# A nanobody interface on a clostridial cupin barrel

A phenylalanine in one of the target's loops formed the hub of the site studied here, meeting both CDR1 and CDR3 of the starting nanobody. The target was a Cupin 2 conserved barrel domain protein from Clostridium, possibly represented by just one domain. All structures and binding outcomes described here were computed rather than measured.

Target sequence: MQLVRISDHQVYSDDRFVKKDMINEEKALMFMLNLKPGQEIPPHTHGERGLIIYVVSGSGTLSVSNKTEKIAVGDAIYCSGNELFSMKNTSEGNLSCFASLTK

Starting nanobody: QVQLVESGGGLVQAGGSLRLSCAASRSISKFVVMGWYRQAPGKQRELVADILIDGKANYADSVKGRFTIARDNAKNTAYLQMNSLKPEDTAVYYCNAEAIGSPESDLWGQGTQVTVSS

Predicted complex (target, then binder):
Amino acid sequence: MQLVRISDHQVYSDDRFVKKDMINEEKALMFMLNLKPGQEIPPHTHGERGLIIYVVSGSGTLSVSNKTEKIAVGDAIYCSGNELFSMKNTSEGNLSCFASLTK
Amino acid sequence: QVQLVESGGGLVQAGGSLRLSCAASRSISKFVVMGWYRQAPGKQRELVADILIDGKANYADSVKGRFTIARDNAKNTAYLQMNSLKPEDTAVYYCNAEAIGSPESDLWGQGTQVTVSS
């Protein structure tokens, strides 16, 4: 069993978004995506791995291919590895998301 | 393991130019951000420029108009063209990159020395 505490991984930088690794297993990568207001994760794909996102705190926007959704605390999103994923903190507060890439 | 390999540093006279390169040792990871930081003796490491995978670039105020960052996504390579160099640009320049689709996070190169003589 590997236990991580999400609150220990909500780390932010003025320079850009922070990807904070938590658990790295062959079948699953688990990490935090932490964004100050205005920061973004640019469009990209994940190959063979599906992406799971859960909003831990804050709000923003998330895009998968040509669809954009507002996201907030409690929202969960799945994105296949071939779909173009991006995210932006469009709010005035910090945004933290739990993320996993699975096979 | 993915490693970042820097090149292009050296000694140059004020007003001169240098072009730094940073390449990943493996091409299977795509970096969503690549960039350059610099650290002069006795100073904190500071962001010089970064560039997102979609080509959007950000520059420190001290280098705007003089430096240009670019990237070749097919090669996972970033380039920093440094023009109109000043003695104040003297520092060790470090490449930095972030990849979301793999376990690599916050990767740093070994650093390359840039020295600008007056």
């Amino acid at each position: 069993m590997q236990l991580v505490r999400i609150s220990d991984h909500q780390v932010y930088s003025d320079d850009r978004f922070v990807k904070k690794d938590m658990i790295n297993e062959e079948k699953a990568l688990m990490f935090m995506l932490n964004l100050k207001p205005g920061q973004e994760i640019p469009p990209h794909t994940h190959g063979e791995r599906g992406l799971i996102i859960y909003v831990v705190s804050g709000s923003g926007t998330l895009s998968v291919s040509n669809k954009t959704e507002k996201i907030a605390v409690g929202d969960a999103i799945y994105c296949s590895g071939n779909e173009l994923f991006s995210m932006k903190n469009t709010s005035e507060g910090n945004l933290s998301c739990f993320a996993s890439l699975t096979k | 393991q993915v490693q970042l390999v820097e090149s292009g540093g050296g000694l140059v006279q004020a007003g001169g130019s240098l072009r730094l390169s940073c390449a990943a040792s493996r091409s299977i990871s795509k970096f969503v951000v690549m960039g350059w930081y610099r650290q002069a003796p006795g100073k904190q490491r500071e962001l010089v420029a970064d560039i997102l995978i979609d080509g959007k670039a950000n520059y420190a105020d001290s280098v705007k108009g003089r430096f240009t960052i670019a990237r070749d996504n097919a090669k996972n390579t970033a380039y920093l063209q440094m023009n109109s160099l000043k003695p104040e640009d003297t520092a060790v320049y470090y490449c930095n990159a972030e990849a979301i689709g793999s376990p690599e996070s916050d990767l740093w190169g070994q650093g390359t020395q840039v020295t600008v003589s007056s």

Numbering runs sequentially along each chain and follows no antibody scheme. The hub, target Phe17, was touched by the binder's Val32, Val33, Glu98 and Ile100. CDR2 lay along target Glu40, Pro42 and Pro43, CDR3 extended past target Lys19 and Asp21, and the framework met target Asp15. Each trial introduced one or more mutations into the template, meaning the best design up to that point.

## The surfaces around target Phe17

In trial 1, the CDR3 mutation I100E was predicted to be severely damaging. Ile100 had rested against target Phe17, Phe31 and Ile41, whereas the glutamate variant could not be placed reliably. Burying a charge among these nonpolar side chains was probably too costly.

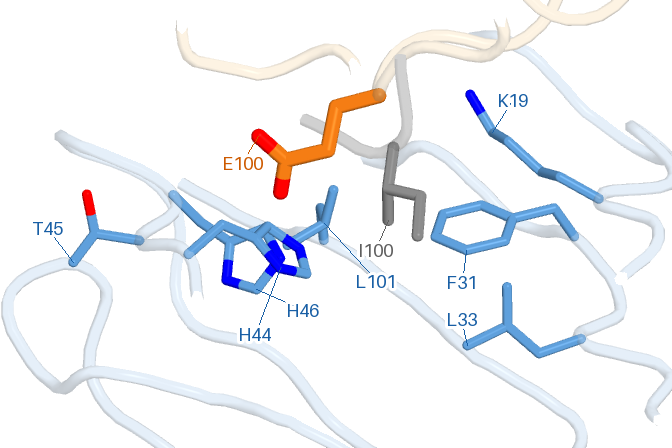
I100E overlaid on the earlier pose near target Phe31, Leu33 and His44, with the old side chain gray, the new one orange and target residues blue. The close-ups each come from a single predicted structure, whose polar contacts are dashed; the description keeps to bonds found in a majority of the models.

Trial 2, I100W, gave a predicted gain and became the template. Tryptophan kept target Phe17 and Ile41, gave up Phe31, and reached Lys19, Leu33 and His44, suggesting that its broad ring filled space left empty by isoleucine. Binder Leu52 also gained contact with target Phe17, although CDR3 lost hydrogen bonds to target Arg16 and Lys19.

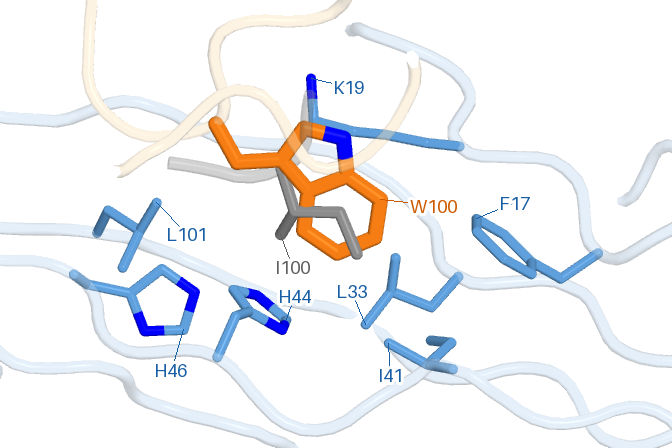
I100W among target Phe17, Lys19, Leu33, Ile41 and His44.

L52F, in CDR2, was predicted to be damaging in trial 3 and was not kept. Leucine had spanned target Phe17 and Pro42, but phenylalanine touched only the proline. The neighbouring binder residues Ile53 and Asp54 also lost packing, so the ring may have fitted poorly in this version of the loop.

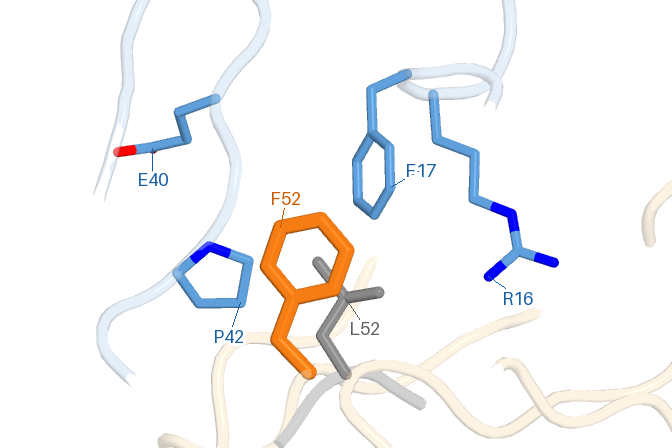
L52F beside target Phe17, Glu40 and Pro42.

## The tip of CDR3

Trial 4 introduced G101D, which was predicted to be advantageous and joined the template. Aspartate preserved the glycine's backbone hydrogen bond to target Arg49 and added packing against target His46. That extra contact, or a negative charge near the arginine, may have helped, though no salt bridge appeared.

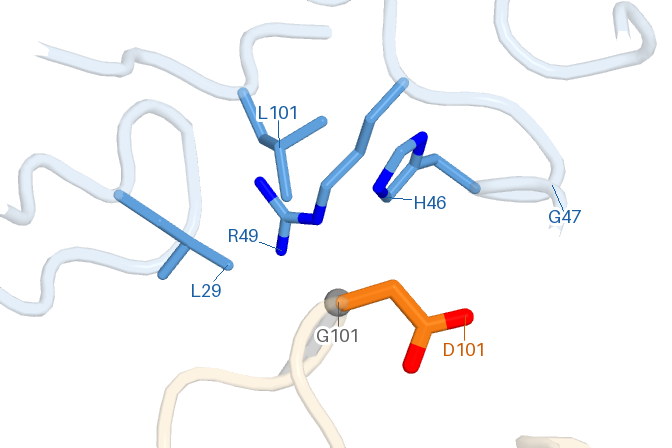
G101D near target His46 and Arg49.

With P103M, trial 5 produced a predicted loss, and proline was retained. Pro103 had packed against target Glu26 and Leu29 while its backbone hydrogen-bonded to target Asn24. Methionine touched only Glu25 and Glu26. Proline restricts backbone motion and may have held the loop in a suitable shape.

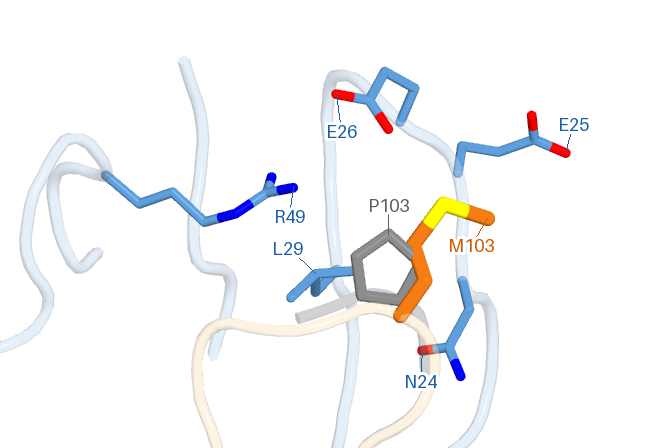
P103M near target Asn24, Glu25, Glu26 and Leu29.

## The rim of the site, from Arg16 to Pro42

Trial 6 combined V33H, I53L and D54N, for a large predicted loss. In the template, binder Val33 touched target Arg16, Ile53 lay on target Pro42 and His44, and Asp54 also met Pro42. The variant had no dependable pose, and the loss could not be assigned to any one mutation.

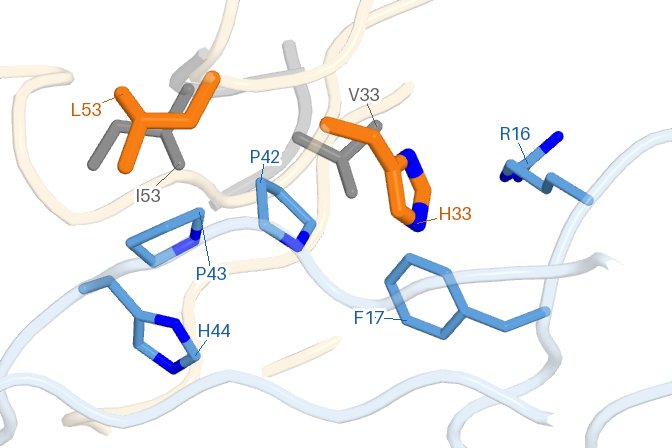
I53L and V33H with target Arg16, Phe17, Pro42 and His44.

Together, L52E, I53T and D101Q were predicted to be strongly damaging in trial 7. Glu52 exchanged target Phe17 and Pro42 for a salt bridge with Arg16, Thr53 lost target His44, and Gln101 added a hydrogen bond to the backbone of target Thr45. Meanwhile, salt bridges from binder Lys56 to target Glu40 and from binder Glu98 to target Arg16 disappeared, and binder Asp54 approached the like-charged Glu40. The new polar contacts apparently did not compensate, and the template stood.

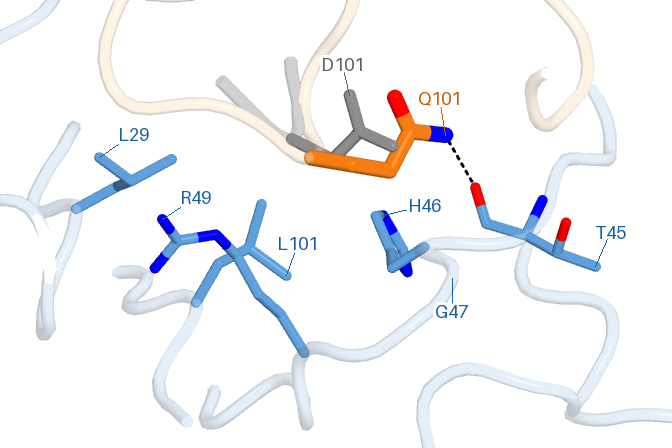
D101Q near target Thr45, His46 and Arg49.

In trial 8, D54M, P103A and S105N brought a large predicted loss and were discarded. Met54 only grazed target Pro42 and Pro43, and Ala103 lost the proline's packing and backbone hydrogen bond. Asn105 kept the serine's bond to target Asp21 and added one to Asn24. Looser contact in both loops was a plausible cause.

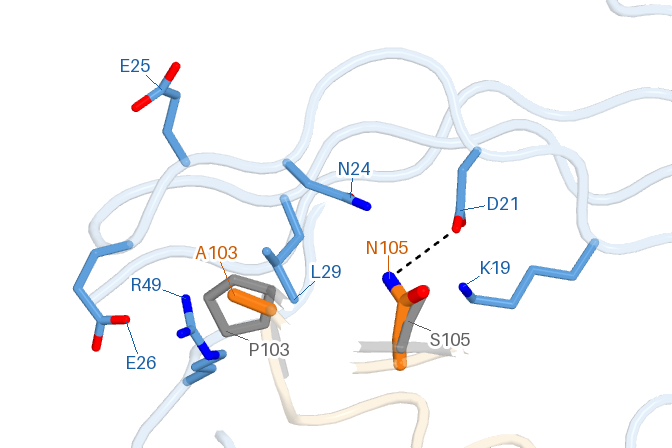
P103A and S105N near target Asp21, Asn24, Glu26 and Leu29.

The combination of V32P, L52H and P103M in trial 9 was predicted to be highly damaging and was not adopted. Pro32 kept target His44 but lost Pro42, His52 kept Pro42 but lost Phe17, and Met103 again lacked the bond to Asn24. Binder Ile53 also came away from target Pro42 and His44, suggesting wider disruption than with P103M alone.

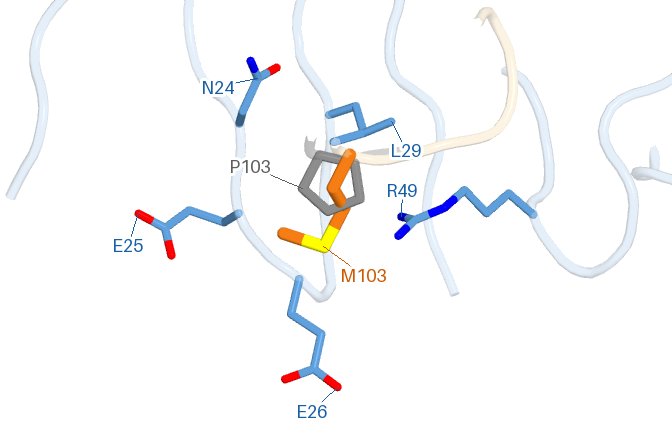
P103M with target Asn24, Glu25, Glu26 and Leu29.

## Where CDR2 and CDR3 meet target Phe17

Trial 10 tested E98L, with a predicted loss that left the template unchanged. Leucine replaced the glutamate's salt bridge to target Arg16 with packing on Phe17 and Lys19. Binder Asp50 lost its own salt bridge to Arg16, and CDR2 shed some packing. These changes seemed to outweigh new framework contacts with target Asp15.

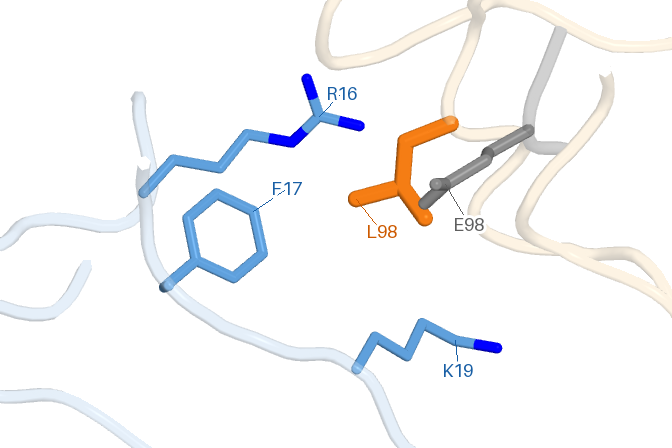
E98L beside target Arg16, Phe17 and Lys19.

L52Q was predicted to be damaging in trial 11 and was set aside. Glutamine kept the leucine's contact with target Pro42 but not with Phe17, and the salt bridge between binder Lys56 and target Glu40 was lost. A polar amide was probably a poor partner for these nonpolar rings.

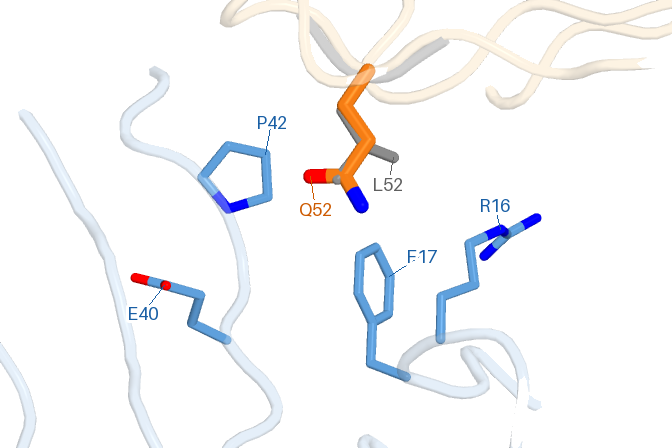
L52Q beside target Phe17, Glu40 and Pro42.

Trial 12 brought together L52F, D54N and E98L, which were predicted to be advantageous and formed the new template. Phe52 packed on target Pro42 alone, Asn54 shifted from Pro42 to Pro43, and Leu98 traded the Arg16 salt bridge for Phe17 and Lys19. Framework Tyr37 and Leu47 gained contact with target Asp15, while binder Asp101 lost its bond to target Arg49.

L52F and E98L had each been unfavourable alone, so their effects appeared to depend on context. Removing a negative charge near target Glu40 may have helped, but D54N was never tested singly and could not be given the credit.

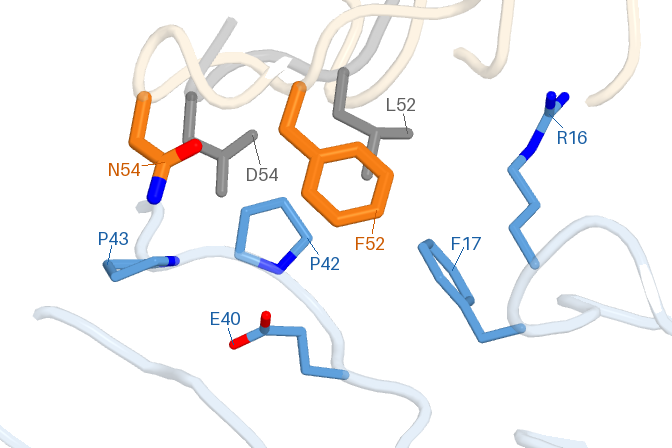
L52F and D54N near target Glu40, Pro42 and Pro43.

## CDR3 beside target His46 and Lys19

A predicted loss followed D101Y in trial 13, so aspartate stayed. By now it only brushed target Leu29, His46 and Leu101. Tyrosine packed on His46, but binder Trp100 lost target Phe85 and binder Pro103 lost its bond to target Asn24. The bulky ring may have displaced its neighbours.

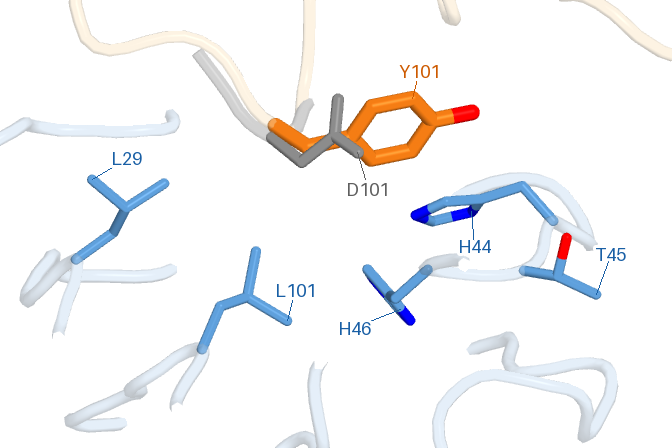
D101Y near target Leu29, His46 and Leu101.

In trial 14, F52L, L98R and D101L were predicted to be severely damaging and were not retained. No reliable pose remained to compare with the template's contacts, including Phe52 on target Pro42 and Leu98 on target Phe17 and Lys19. Arginine at position 98 might have been repelled by target Arg16 and Lys19, but its effect was not isolated.

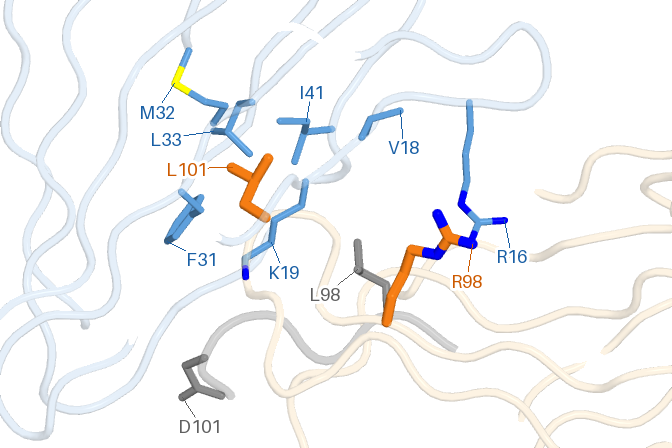
D101L and L98R overlaid on the earlier pose, with target Arg16, Lys19, Phe31 and Leu33.

## The approach to target Arg16

Trial 15 lengthened a CDR2 side chain through D50E, causing a large predicted loss, and aspartate was kept. Both acids formed a salt bridge with target Arg16, and no other contact changed. The contacts therefore did not explain the result.

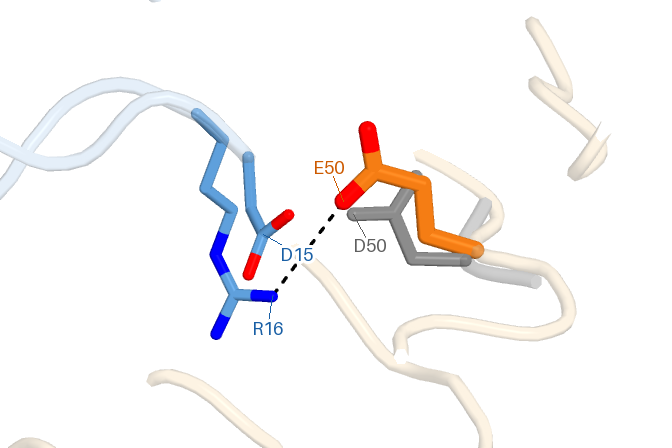
D50E beside target Asp15 and Arg16.

D50N, in trial 16, was predicted to be tolerated, with essentially no change, and did not replace the template. Asparagine gave up the salt bridge and made only marginal contact with target Asp15 and Arg16, while binder Asp106 paired with the arginine instead. Taken with D50E, this suggested that length mattered more than charge at position 50.

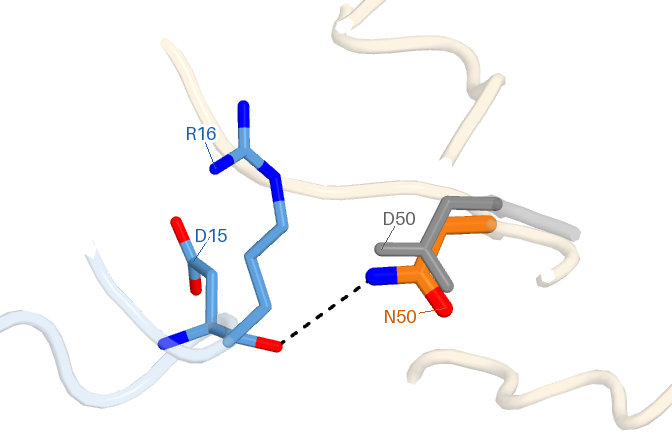
D50N beside target Asp15 and Arg16.

## The pocket and its edge at target Phe17

W100Y resulted in a predicted loss in trial 17, and tryptophan remained. In this template, Trp100 packed against target Phe17, Lys19, Phe31, Leu33, Ile41, His44, His46, Phe85 and Leu101, and hydrogen-bonded to His44 and, through the backbone, to Lys19. Tyrosine kept only the packing on Lys19, Phe31, His44 and Leu101. Its single ring apparently filled the pocket less completely.

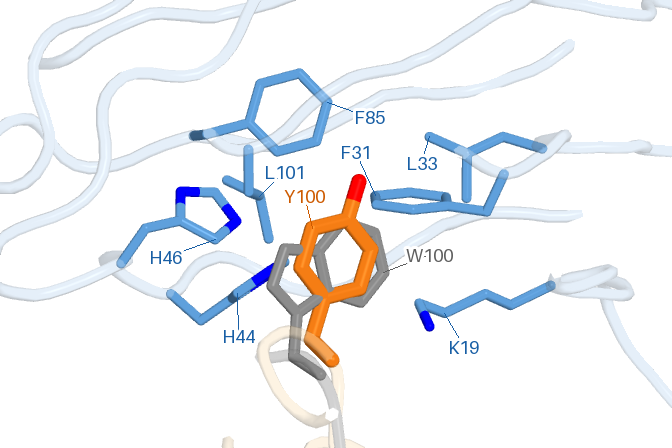
W100Y among target Lys19, Phe31, Leu33, His44 and Phe85.

Trial 18 placed V33Y in CDR1, where it was predicted to be damaging. Valine had touched target Arg16 and Phe17, but tyrosine met only the arginine. Binder Tyr37 lost target Asp15, and Asp106 replaced Asp50 as the binder's salt-bridge partner for Arg16. The larger side chain may have crowded this edge, and it was not kept.

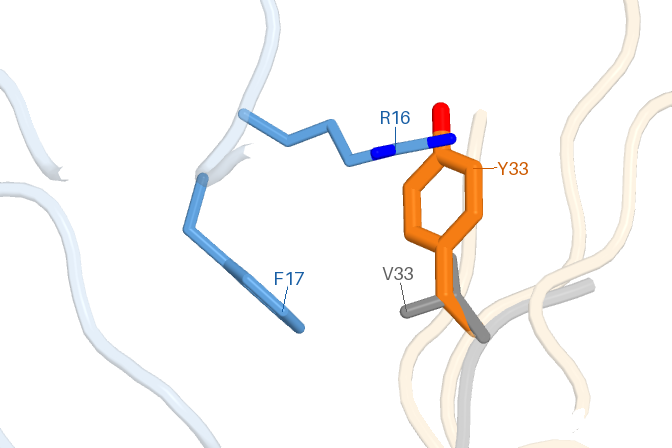
V33Y beside target Arg16 and Phe17.

## What the target asks of a binder

The best design was the template from trial 12, carrying L52F, D54N, E98L, I100W and G101D. It showed a large predicted gain over the starting nanobody, and its interface was modelled with confidence.

Final nanobody: QVQLVESGGGLVQAGGSLRLSCAASRSISKFVVMGWYRQAPGKQRELVADIFINGKANYADSVKGRFTIARDNAKNTAYLQMNSLKPEDTAVYYCNALAWDSPESDLWGQGTQVTVSS

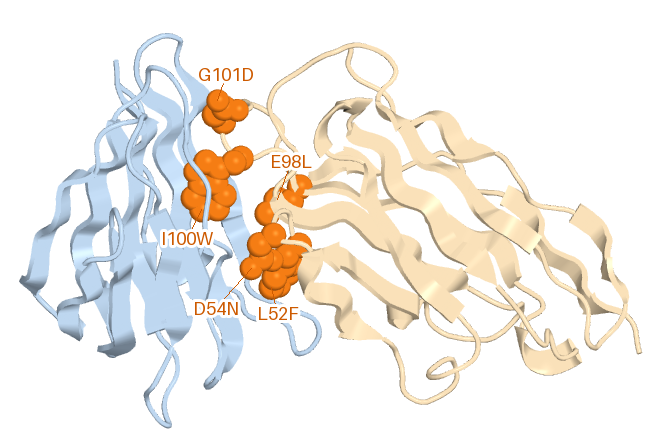
The final complex, with the target pale blue, the binder pale orange and the side chains that differ from the start shown as orange spheres.

The predictions favoured a large aromatic anchor at binder position 100, filling the pocket lined by target Phe17, Phe31, Leu33, Ile41 and His44. Tryptophan outperformed both isoleucine and tyrosine, while glutamate was strongly disfavoured. Next to it, position 101 preferred aspartate to glycine or tyrosine, and position 103 did best with proline beside target Asn24.

Around this anchor, the favoured design placed nonpolar side chains on the target's rings: binder Val33 and Leu98 on Phe17, and binder Val32, Phe52 and Ile53 on Pro42. Phe52 and Leu98 were favoured only as a set with Asn54. Position 50 accepted a short side chain, aspartate or asparagine, near target Arg16. Polar contacts completed the rim, joining binder Tyr37, Lys56, Asn96 and Ser105 to target Asp15, Glu40, Arg16 and Asp21 respectively, although none of these positions was tested alone.

The predictions argued against a buried charge at position 100, added bulk at positions 33, 50 and 101, polar replacements at position 52, and removal of Pro103. Overall, they favoured a well-filled pocket with closely fitted neighbours, and an added hydrogen bond or salt bridge was no guarantee of a predicted gain.